# Minibinder variants against a phage protein

Target, a phage protein: MSNQPTFALKPVVVTVGDTDFTFTPTVTDANNYSNEVMPSSKVVPAYHYLTRSVDPKQKDELKAYLDAVPGLTMQLFATVSEAAKGGITITLKN

Starting minibinder: SLSVEEQLEQSKDIYHDLFKEYERLYAMWERAGTRRLERALGSVARKIDRTMDRIDRLEEILAQ

All structures and binding changes described here were predicted by computation, and none was measured.

## A45→F

The A45→F mutant was predicted to bind far more weakly than the starting design. A45, on the binder's second helix, had rested against target L9, whereas with phenylalanine the binder could not be placed reliably. The ring was probably too bulky for a space that suited a methyl group. The starting design remained the current lead.

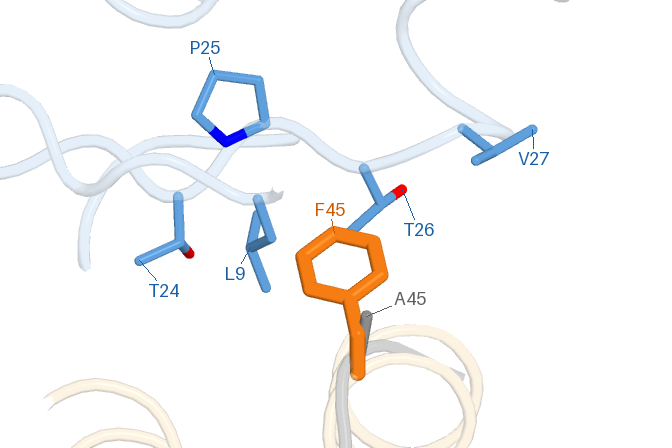
A45→F overlaid on the earlier pose, with the old side chain in gray, the new one in orange, and target L9, T24, P25, T26 and V27 in blue. Only one of the repeated predictions is pictured each time, with dashes for its possible hydrogen bonds; the text counts only contacts that most of the models share.

## S1→G

With S1→G, modelled binding was preserved. Neither serine nor glycine made a lasting contact with the target from the binder's N-terminal loop, which probably explained the indifference. Binder E59 picked up packing against target K59 without evident benefit, and the change was not kept.

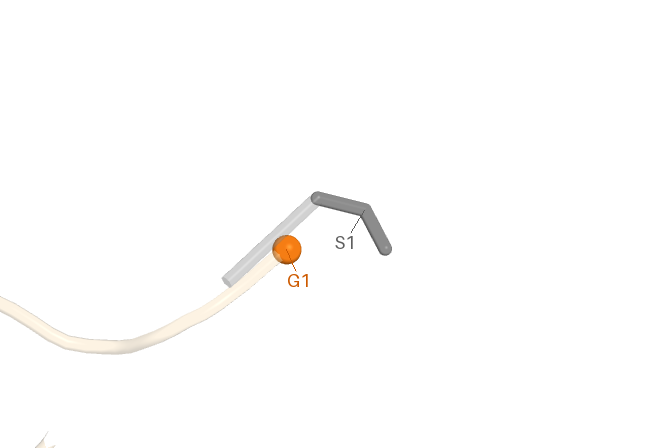
S1→G, with no target residue near enough to be drawn.

## F19→K

F19→K helped predicted binding. On the binder's first helix, F19 had lain against target P11, T22 and T24, and lysine traded this packing for a hydrogen bond to T24. A flexible chain with a polar tip may have suited the threonine hydroxyls of this strand better than a ring did.

Elsewhere, binder M52 and E59 gained packing against target T26 and K59, respectively. Binder K12 stopped packing against target K57, as did binder Y15 against target T24 and D55. The mutant became the current lead.

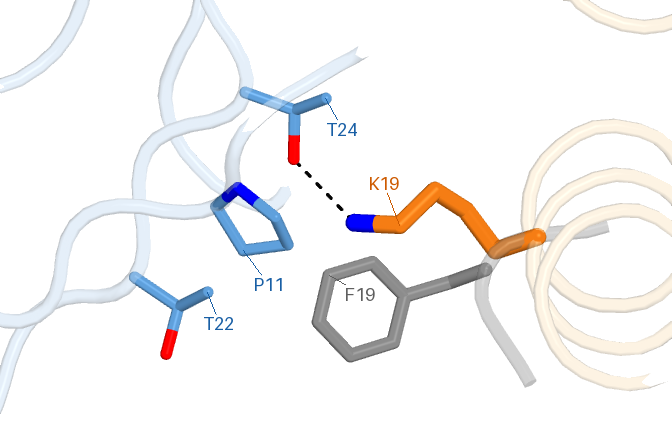
F19→K beside target P11, T22 and T24.

## Y15→G

The Y15→G mutant was expected to bind far more strongly than the current lead. The tyrosine, on the binder's first helix, had leaned on target P56. Glycine only grazed that proline, and the binder shifted position.

In the new pose, binder D13 formed a salt bridge with target K57, and binder H16 packed against target D55. Binder K19 exchanged its hydrogen bond to target T24 for one to the backbone of target R52. Packing was lost between binder Y22 and target L9, and between binder Y26 and target P5. Removing the ring presumably let the helix settle where its other side chains found better partners. This mutant, carrying F19→K + Y15→G, became the current lead.

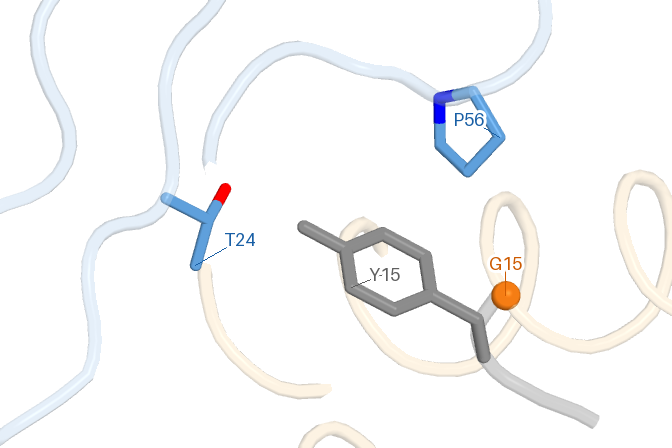
Y15→G beside target T24 and P56.

## Y26→E

With Y26→E, computed binding was greatly diminished. Y26, on the binder's first helix, had covered target loop residues A8, L9, K10 and P11, and the mutant had no dependable binding pose. Glutamate probably failed to replace the broad ring face and brought a charge against a largely nonpolar patch. Tyrosine was retained.

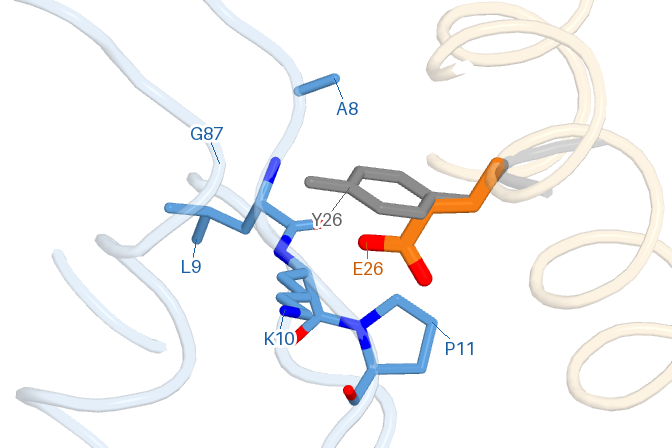
Y26→E overlaid on the earlier pose, near target A8, L9, K10 and P11.

## E38→A

E38→A badly hurt predicted binding and was dropped. In the current lead, E38 on the second helix only brushed target P5, T6 and F7, yet the alanine mutant yielded no convincing complex. Such light contacts did not explain so large a loss, although side-chain length may have mattered.

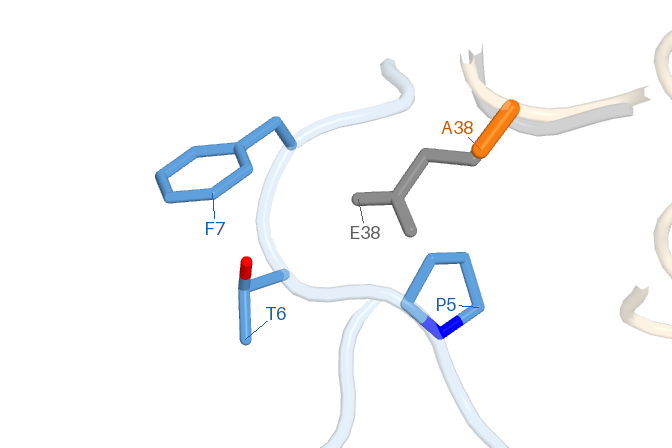
E38→A overlaid on the earlier pose, near target P5, T6 and F7.

## I48→R

The I48→R mutant was predicted to bind more weakly than the current lead. I48, on the binder's second helix, had packed against target T26. Arginine kept that contact and added a salt bridge to target D29 and a hydrogen bond to the backbone of target R52, but it also came close to the positive charge of R52.

Meanwhile, binder K19 lost its hydrogen bonds to the backbone of target R52, S53 and V54, instead bonding to target T22 and packing against target D55. Repulsion and this rearrangement probably outweighed the gains, which included a salt bridge from binder K12 to target D60. Isoleucine stayed.

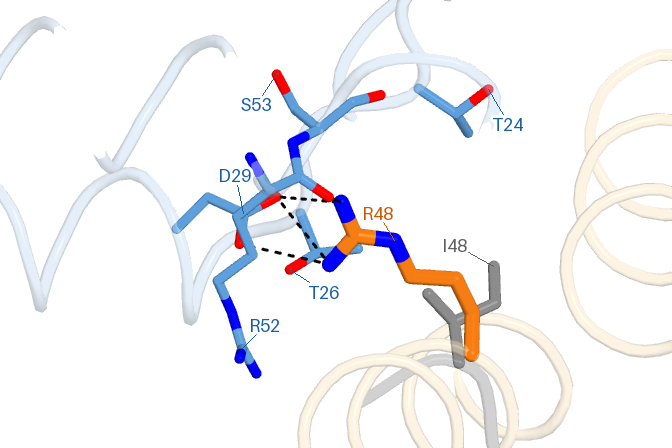
I48→R among target T24, T26, D29, R52 and S53.

## D49→N

In the D49→N mutant, modelled binding was maintained. Both versions of this second-helix residue packed against and hydrogen-bonded to target T26 and T28, and both bonded through their own backbone to target R52. The neutral amide gave up a salt bridge with R52 but also removed a negative charge near target D29, so the effects may have cancelled. Target D60 likewise gained both a salt bridge with binder K12 and an unfavorable approach from binder E59. The change was not adopted.

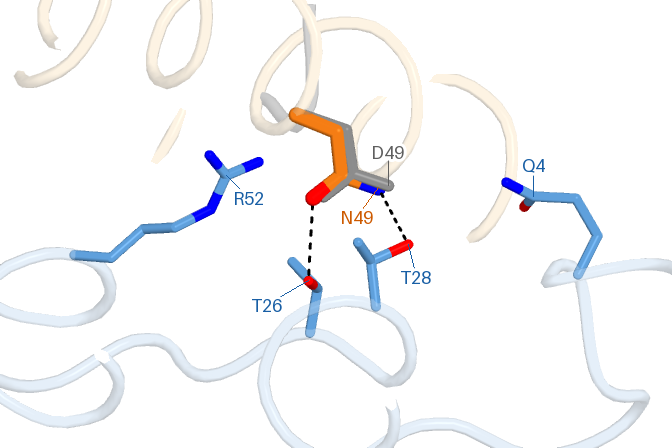
D49→N near target Q4, T26, T28 and R52.

## W29→Y

W29→Y made no clear difference to predicted binding. Late in the binder's first helix, tryptophan had rested on target A8, while tyrosine rested on target T6. Either aromatic side chain apparently found comparable packing along this loop, and the current lead kept W29.

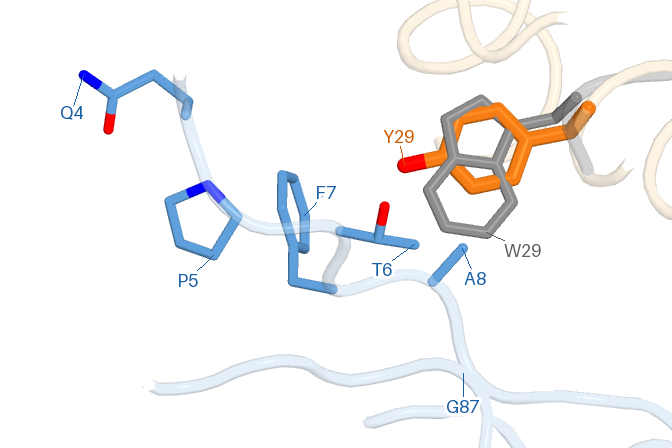
W29→Y alongside target Q4, P5, T6, F7 and A8.

## K12→M

The K12→M mutant was expected to bind on par with the current lead. Both side chains reached from the binder's first helix to pack against target P56, although binder I55 lost its own contact with that proline in the mutant. Lysine probably contributed through its nonpolar stem, which methionine could mimic. The change was set aside.

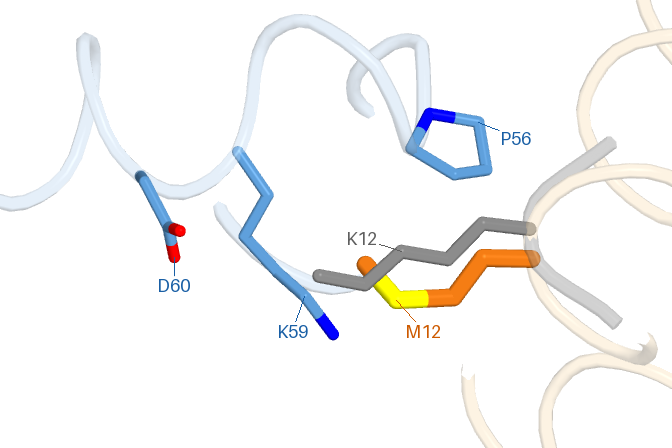
K12→M near target P56, K59 and D60.

## Y26→F

With Y26→F, computed binding was preserved. Phenylalanine covered target A8, L9, K10 and P11 just as the binder's tyrosine had. Taken with the glutamate result, this suggested that the ring did the work and the hydroxyl was dispensable. The current lead was unchanged.

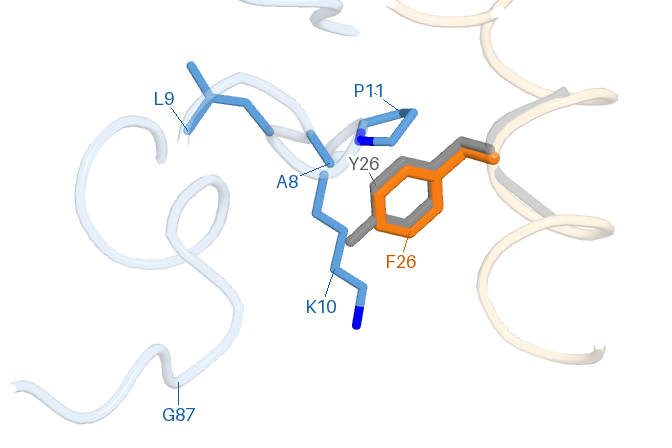
Y26→F beside target A8, L9, K10 and P11.

## K19→N

K19→N severely hurt predicted binding. In the current lead, K19 packed against target T24 and P56 and hydrogen-bonded to the backbone of target R52, S53 and V54. With asparagine, no trustworthy pose emerged.

Lysine's charged amino group is a good partner for the backbone carbonyls left exposed at the end of a helix. Asparagine was probably too short to reach them, and the original phenylalanine had no donor to offer. K19 was retained.

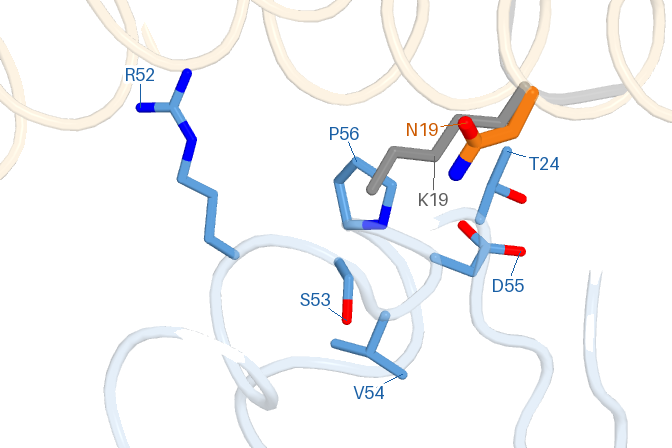
K19→N overlaid on the earlier pose, near target T24, R52, S53, V54, D55 and P56.

## E38→M

The E38→M mutant was predicted to bind about as well as the current lead. Where the binder's glutamate had skimmed target P5, T6 and F7, methionine packed against target T6, F7 and A8. Since alanine had fared much worse, the position seemed to need a long side chain more than a negative charge. The extra packing brought no clear advantage, and E38 stayed.

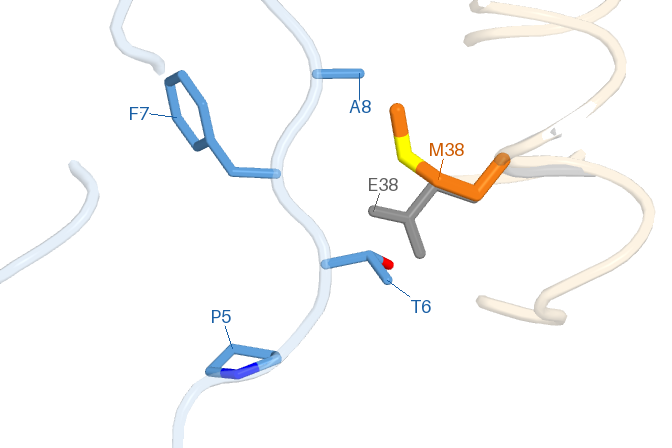
E38→M alongside target P5, T6, F7 and A8.

## L41→S

With L41→S, modelled binding was diminished. L41, on the binder's second helix, had made only glancing contact with target A8, and serine made no persistent contact at all. Binder Y26 also lost its packing against target L9, while binder K12 gained a salt bridge with target D60. Leucine may have helped hold Y26 against the target loop, a job poorly suited to a small polar residue. The change was discarded.

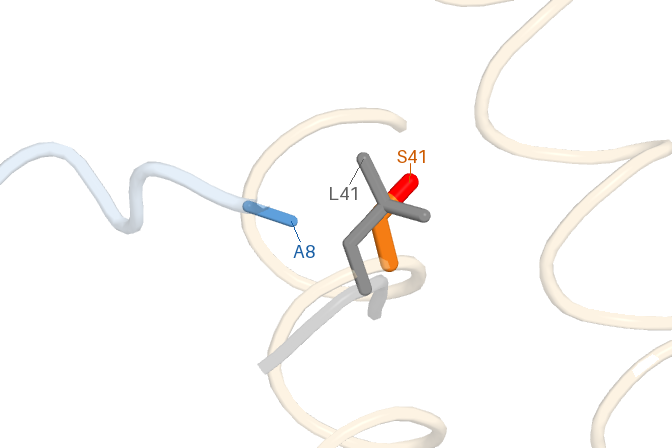
L41→S near target A8.

## G15→D

G15→D sharply reduced predicted binding. The binder's glycine had sat just within reach of target P56, and with aspartate the binder's placement became uncertain. As tyrosine had also been much poorer than glycine, the shifted pose probably left little room for a side chain. A charge beside the proline may have added to the cost. G15 was kept.

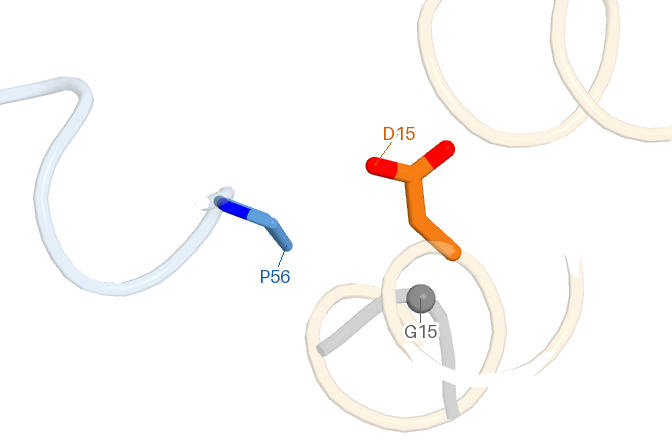
G15→D near target P56.

## G33→R

The G33→R mutant was expected to match the current lead in binding. G33, in the loop joining the binder's helices, had no stable contact with the target, and arginine only brushed target T6. The position was presumably too peripheral for the added length or charge to matter, and the change was not carried forward.

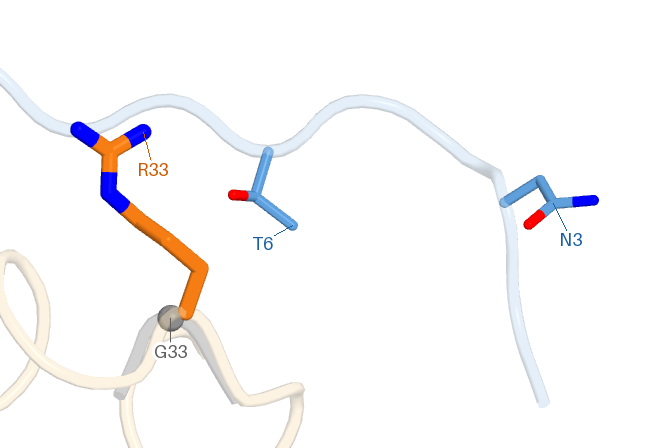
G33→R near target N3 and T6.

## Y26→W

With Y26→W, computed binding held steady. Like the binder's tyrosine, tryptophan lay across target A8, L9, K10 and P11. The loop seemed to accept any of the aromatic rings without rewarding extra size, and Y26 was retained.

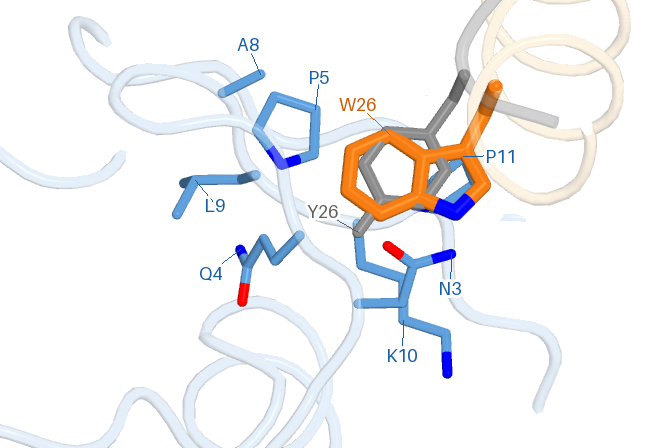
Y26→W with target N3, Q4, P5, A8, L9, K10 and P11.

## The resulting design

The best design overall carried F19→K + Y15→G and was predicted to bind far better than the starting minibinder, with a confidently modelled interface.

Its sequence: SLSVEEQLEQSKDIGHDLKKEYERLYAMWERAGTRRLERALGSVARKIDRTMDRIDRLEEILAQ

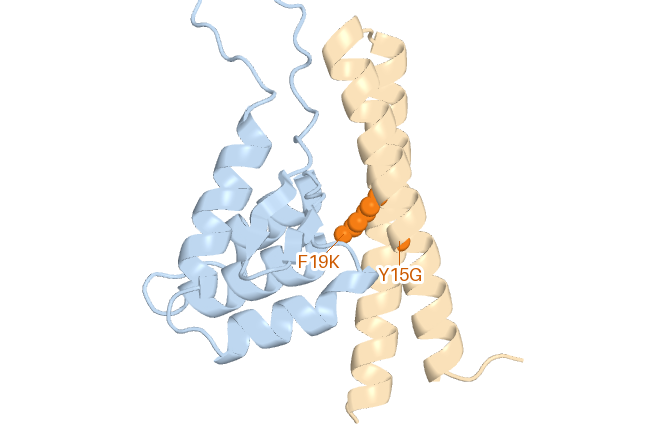
The whole complex, with the target in pale blue, the binder in pale orange, and F19→K + Y15→G marked by orange spheres.

## What this target wants from a binder

On the binder's first helix, the predictions favored lysine at position 19, long enough to donate hydrogen bonds to the backbone of target R52, S53 and V54, together with glycine at position 15, opposite target P56. They also favored an aromatic ring at binder position 26 to cover the target loop from A8 to P11. Binder D13, H16 and Y22 made polar contacts with target K57, D55 and the L9 backbone, respectively, but were never varied.

On the second helix, the predictions preferred a small residue at 45, nonpolar residues at 41 and 48, and a long side chain at 38. Either aspartate or asparagine at 49 supplied hydrogen bonds to target T26 and T28. Binder D53 and D56 paired with target R52, and binder E59 with target K59, though their importance went untested. Binder positions 1, 12, 29 and 33 tolerated the changes tried.

The predictions argued against bulk at binder positions 15 and 45, acidic residues at 15 and 26, and shortened side chains at 19, 38 and 41. They also disfavored arginine at 48, whose new contacts came with a like charge beside target R52 and the loss of binder K19's hydrogen bonds to the target backbone.